# Tuning a minibinder against a Piroplasmida N-acetyltransferase

The target was a putative N-acetyltransferase from Piroplasmida, possibly a single domain of it: MIYSRRANIYDLVSLSDCNLVNVIENYQMKYYFYHLLSWPHLTNITTNNRGRVCGYSMSKLEEDKNKSGHVTAVGVLRSFRNLGIATKVIKQTHNAMNKVYDCDCTYLYVRVTNWAAYSLYKYLGYFVDEVSKEYFHDKEDAYSMKLIFKNNL

The starting binder had 89 residues: MSVSERIKKKARRLLELAEKKGDEELTEKAREVLKLVEEYDGEDMELIEKALERALEAFYEDREFVEQVLAMLILFINELKRKQEEENQ

Modelled complex:
């Protein structure tokens, strides 16, 4: 059984084991701190029934884009992959973007070679908005993918 | 006013609020944060200030958040002091 909650400071030690889409695998404490300070509802984790962290999602708001979120990191512990953990934590984050921060959409970047992440985001309803050339440190291209949140009309 | 002076002022204000509220756990954490910021002058002072500002803004609205920010400041400033001491050897 998998449980979802807002991350806290003590979860930092467990985040390095979660890796699905994560250009920041060697994240420093201050990057996490900045996210928690700025958007406390946009960093979420999942735990098993023993309290072990199985997955996480970290997101922010885009200052330059009106009512837009940005998924910055998603990770799932290797032994818990393909159990819907990434979907669960990402959907919790989307709900917070829409309901707490009044976002209408969100973006993320995924390596063009990362088929698993690309397929996950397509399943969740993202579409490719553009290709960002040489986006990553190793000069690999990224898909910029966008999800538009449904309104209750 | 220097960033260090602003940080100390904000930390003192948080301690004052926690004491007035009678919240023993927040008071102890705020006291430790004040001690640490009085001792520390180095990198990431702007992030420390931002954290204190957010804790002050949320003080009466989100106790759990304020407690987490204070706990995080204690861990963060102690790590910064440790790194600073290593660089000075």
């Amino acid at each position: 059984m998998i449980y979802s909650r807002r991350a806290n400071i003590y979860d930092l030690v467990s985040l390095s084991d979660c890796n699905l889409v994560n250009v920041i695998e060697n994240y420093q404490m201050k990057y996490y701190f900045y996210h928690l300070l700025s958007w406390p509802h946009l960093t979420n984790i999942t735990t098993n029934n023993r309290g072990r962290v199985c997955g996480y999602s970290m997101s922010k708001l885009e200052e330059d884009k009106n009512k837009s979120g940005h998924v910055t990191a998603v990770g799932v512990l290797r032994s818990f992959r393909n159990l819907g953990i990434a979907t669960k934590v990402i959907k919790q984050t989307h709900n917070a973007m829409n309901k707490v921060y009044d976002c209408d959409c969100t973006y993320l970047y995924v390596r063009v070679t990362n088929w698993a992440a690309y397929s996950l985001y397509k399943y969740l309803g993202y579409f490719v908005d553009e290709v960002s050339k040489e986006y990553f440190h190793d000069k690999e291209d990224a898909y910029s993918m966008k999800l538009i949140f449904k309104n209750n009309l | 006013m220097s960033v260090s002076e602003r940080i100390k002022k904000k930390a003192r204000r948080l301690l004052e609020l926690a004491e007035k509220k009678g919240d023993e756990e927040l008071t102890e954490k705020a006291r430790e944060v004040l001690k640490l910021v009085e001792e520390y002058d180095g990198e990431d002072m702007e992030l420390i200030e931002k954290a204190l500002e957010r804790a002050l803004e949320a003080f009466y609205e989100d106790r759990e958040f304020v407690e987490q920010v204070l706990a995080m400041l204690i861990l963060f400033i102690n790590e910064l002091k440790r790194k600073q001491e290593e660089e000075n050897q």

The site centred on a helical stretch of the target, where Met29, Phe33, Tyr34, Leu36 and Leu37 formed a largely hydrophobic surface beside Lys30. The target's Pro40 and its segment from Arg6 to Tyr10 lay nearby. The binder faced this site with its third and fourth helices.

All structures and binding effects here were predicted by computation, and none was measured. Each step tested a mutation on the best binder so far, called the working design.

## 1. A51I

The predicted effect of A51I on binding, judged against the starting design, was a large reduction. Ala51, on binder helix 3, had rested against the target's Phe33 and Leu37. With isoleucine there, the binder could not be placed reliably, suggesting too little room for a bigger side chain. Alanine stayed.

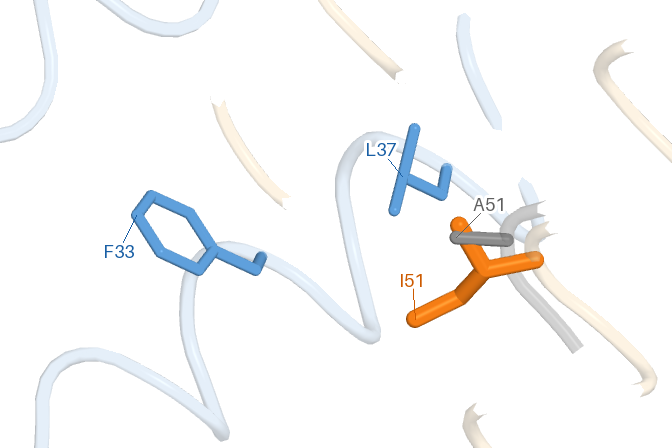
A51I near target Phe33 and Leu37, with the old side chain in gray, the new one in orange and target residues in blue. Here and below, any dashes link polar atoms that lie close in one sampled model; only those that persist from model to model count as bonds in the text.

## 2. R54Q

The R54Q variant was predicted to bind far less strongly than the working design. Arg54, also on helix 3, had lain against the target's Leu37 and hydrogen-bonded to its backbone. The variant had no dependable binding mode, perhaps because glutamine was too short to reach that backbone. Arginine was kept.

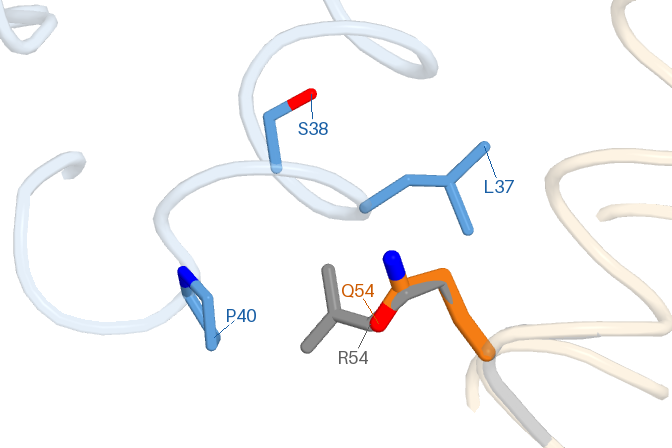
R54Q laid onto the earlier design's pose, with target Leu37, Ser38 and Pro40.

## 3. R13E

Were the binder to take on R13E, the expected result would be little change in binding. Neither side chain at this helix 1 position made lasting contact with the target, which probably explains why reversing the charge mattered so little. The mutation was not adopted.

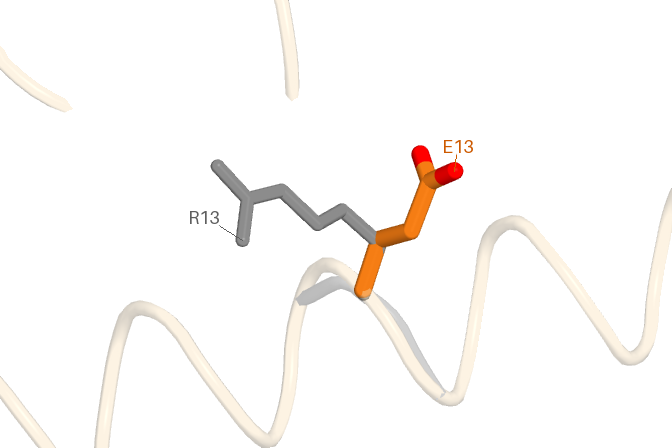
R13E, with the old binder laid onto the new pose and no target residue close enough to draw.

## 4. L47Y

With L47Y, the modelled interaction lost strength against the working design. Leu47, on helix 3, had touched the target's Lys30, Phe33 and Tyr34. Tyrosine kept those partners, reached Leu37 and hydrogen-bonded to the Tyr34 backbone, while the binder's Ala51 and Leu73 lost contact with Phe33. Accommodating a polar hydroxyl on this greasy surface may have cost more than the new bond repaid. Leucine remained.

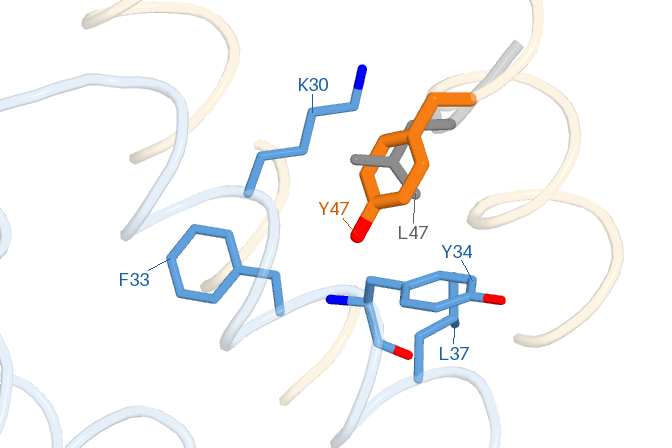
L47Y among target Lys30, Phe33, Tyr34 and Leu37.

## 5. A51E

Carrying A51E, the design was predicted to be a much weaker binder. Alanine's fit against target Phe33 and Leu37 gave way to an uncertain placement of the whole binder. Since isoleucine had fared similarly, size was the likely shared problem, with a buried charge a possible extra cost here. The mutation was dropped.

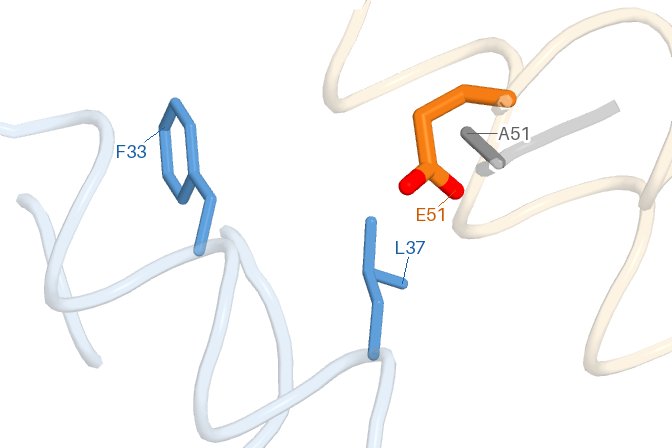
A51E beside target Phe33 and Leu37.

## 6. Q68N

With Q68N, predicted binding went up. Like the glutamine it replaced on helix 4, asparagine touched the target's Asn8 and hydrogen-bonded to the backbone of Ile9. Elsewhere, binder Ala71 gained contact with target Tyr10, while binder Val69 lost touch with target Leu37. The shorter amide may have let the helix settle more favorably while holding the same bond. Q68N joined the working design.

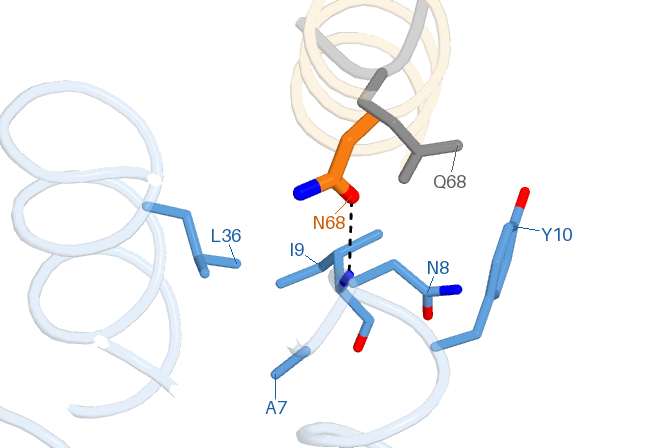
Q68N with target Ala7, Asn8, Ile9, Tyr10 and Leu36.

## 7. F76L

Judged against the new working design, the computed effect of F76L was about neutral. Phe76, on helix 4, had met the target's Lys30 and Phe33. Leucine reached only Phe33, and binder Leu47 also lost Lys30. Hydrophobic contact with Phe33 was apparently enough here, even without a ring. Phenylalanine stayed.

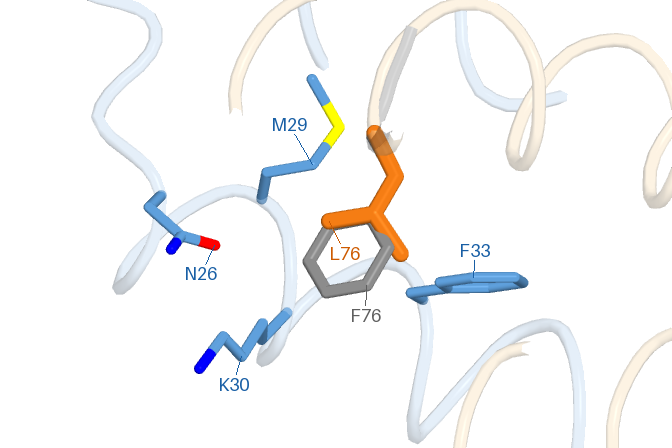
F76L near target Asn26, Met29, Lys30 and Phe33.

## 8. F76M

The F76M variant was modelled as binding about as strongly as the working design. Methionine likewise retained only target Phe33, while binder Leu47 and Leu73 parted from target Lys30 and Phe33, respectively. This again suggested that position 76 accepted various sizeable hydrophobic side chains. The mutation was not carried forward.

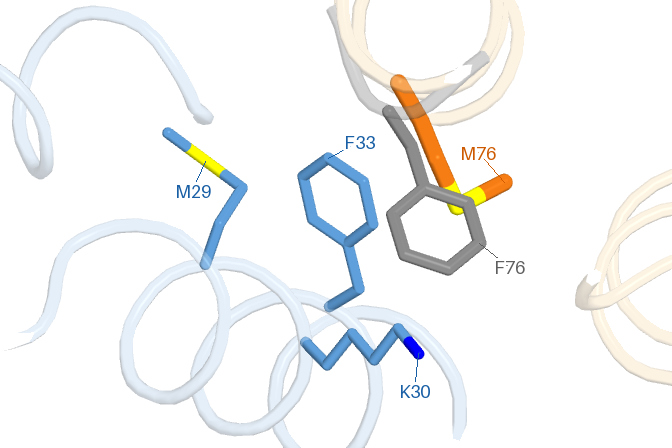
F76M near target Met29, Lys30 and Phe33.

## 9. L75I

Taking on L75I brought essentially no change in predicted binding. Leu75, on helix 4, had contacted the target's Ile9, Tyr10 and Met29. Isoleucine, equal in size but branched differently, held Ile9 and Tyr10, so the Met29 contact seemed dispensable. Leucine was retained.

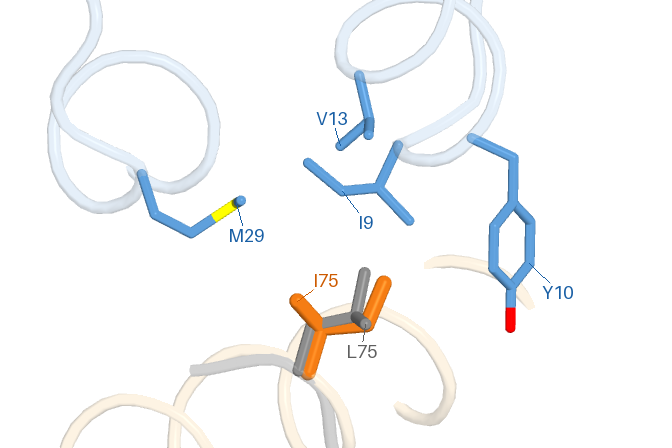
L75I with target Ile9, Tyr10, Val13 and Met29.

## 10. E79D

With E79D, the modelled interaction roughly kept the strength of the working design. Glu79, on helix 4, had no consistent partner on the target, and the shorter aspartate only grazed target Asn26. Exchanging acids at the rim seemed to matter little, and glutamate stayed.

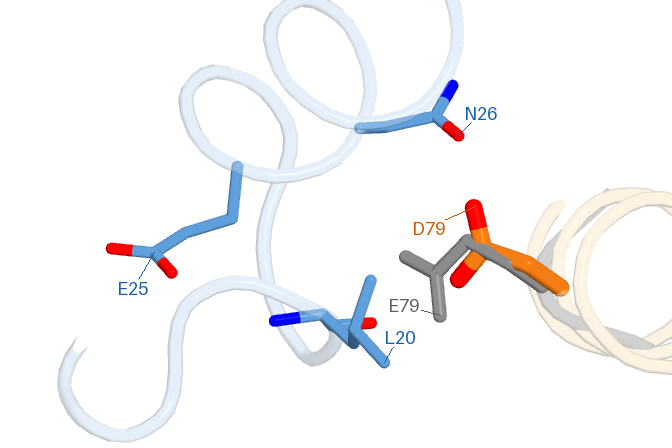
E79D near target Leu20, Glu25 and Asn26.

## 11. K50R

Carrying K50R, the binder was expected to perform much like the working design. Lys50, on helix 3, had brushed the target's Leu37, and arginine lightly touched both Leu37 and Ser38. With the same charge and only marginal contacts, it probably had little to add. Lysine remained.

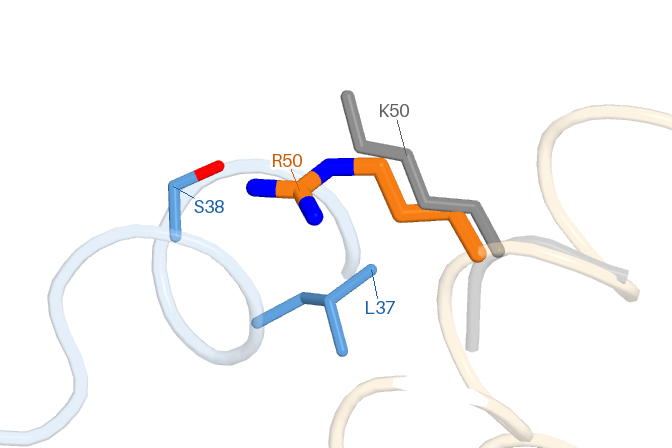
K50R beside target Leu37 and Ser38.

## 12. D62H

With D62H, predicted binding went down sharply. Asp62, in the loop before helix 4, had formed a salt bridge with the target's Arg6, whereas histidine found no stable partner. Binder Glu64 also lost its bridge to Arg6, and binder Phe65 and Ala71 lost target Leu37 and Tyr10, respectively. A new contact between binder Leu47 and target Tyr34 did not compensate. Removing the negative charge may have loosened this end of the interface, and aspartate was kept.

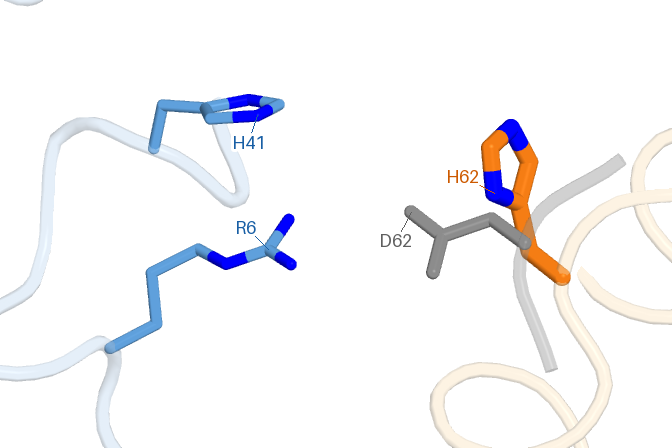
D62H near target Arg6 and His41.

## 13. M72K

The computed effect of M72K, relative to the working design, was a large reduction in binding. Met72, on helix 4, had nestled among the target's Ile9, Phe33 and Leu36. Lysine yielded no convincing arrangement of the complex, plausibly because these hydrophobic neighbors could not satisfy its charged tip. Methionine stayed.

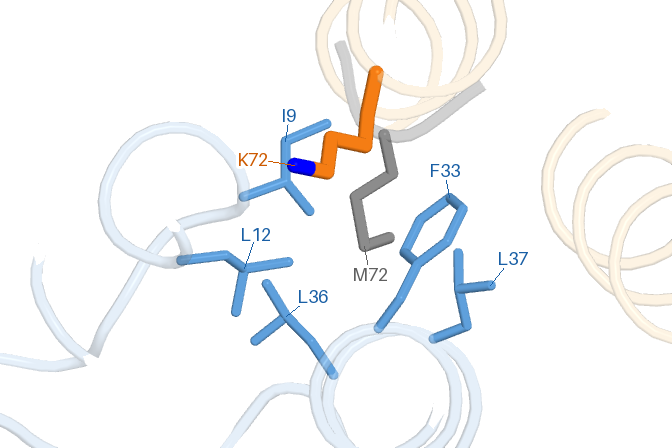
M72K among target Ile9, Leu12, Phe33, Leu36 and Leu37.

## 14. L47F

The L47F variant was predicted to bind more strongly than the working design. By this point Leu47 touched the target's Lys30 and Phe33, and phenylalanine extended that coverage to Tyr34 and Leu37. Tyrosine had reached the same residues yet done worse than leucine, suggesting that the ring helped and the hydroxyl hurt, although tyrosine was tried before Q68N was present. L47F joined the working design.

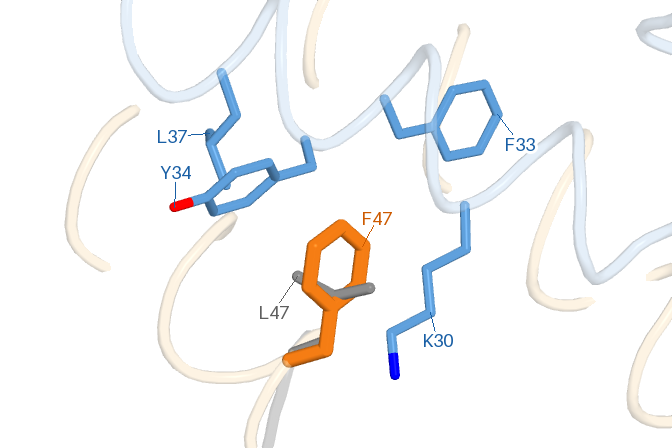
L47F among target Lys30, Phe33, Tyr34 and Leu37.

## 15. D62S

Were the binder to take on D62S, the predicted result would be a large loss of binding. Serine gave up the salt bridge to target Arg6 and made no lasting contact in its place. Both small serine and bulky histidine had now fared badly, pointing to charge more than size. Aspartate remained.

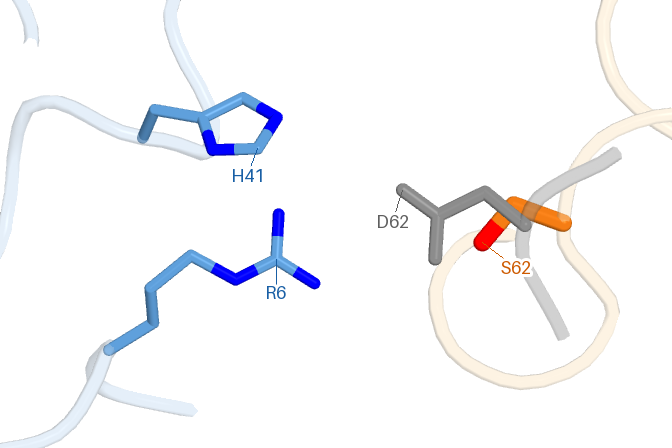
D62S near target Arg6 and His41.

## The final design

The best design carried L47F+Q68N and was predicted to bind far better than the start, with a confidently modelled interface.

Its sequence was: MSVSERIKKKARRLLELAEKKGDEELTEKAREVLKLVEEYDGEDMEFIEKALERALEAFYEDREFVENVLAMLILFINELKRKQEEENQ

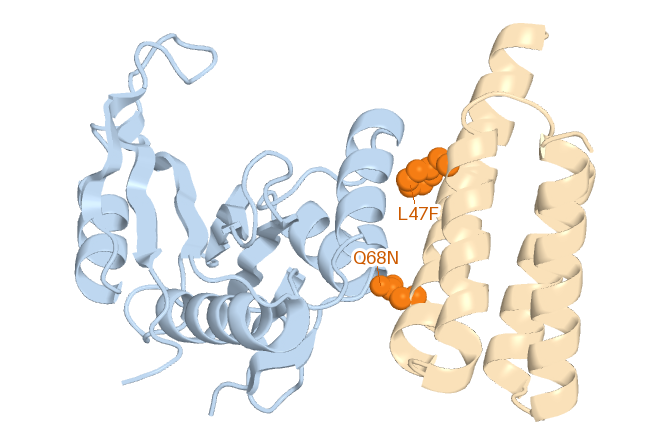
The whole final complex, with the target in pale blue, the binder in pale orange and the L47F+Q68N side chains as orange spheres.

## What this target wants from a binder

The predictions favored a hydrophobic centre covering the target's Ile9, Phe33 and Leu37. On the binder, that meant phenylalanine at 47, a small alanine at 51 and an uncharged methionine at 72. There was more freedom at 75, which accepted leucine or isoleucine, and at 76, which accepted phenylalanine, leucine or methionine.

Around that centre, they favored specific polar anchors on the binder: Arg54 bonding to the backbone of target Leu37, the short amide of Asn68 bonding to the backbone of target Ile9, and Asp62 pairing with target Arg6. Binder Asp44 and Glu64 added salt bridges to target Lys30 and Arg6, respectively, though neither was mutated.

The changes to avoid, by these predictions, were extra bulk at binder position 51, tyrosine at 47, a positive charge at 72, a shorter neutral side chain at 54 and loss of the acid at 62.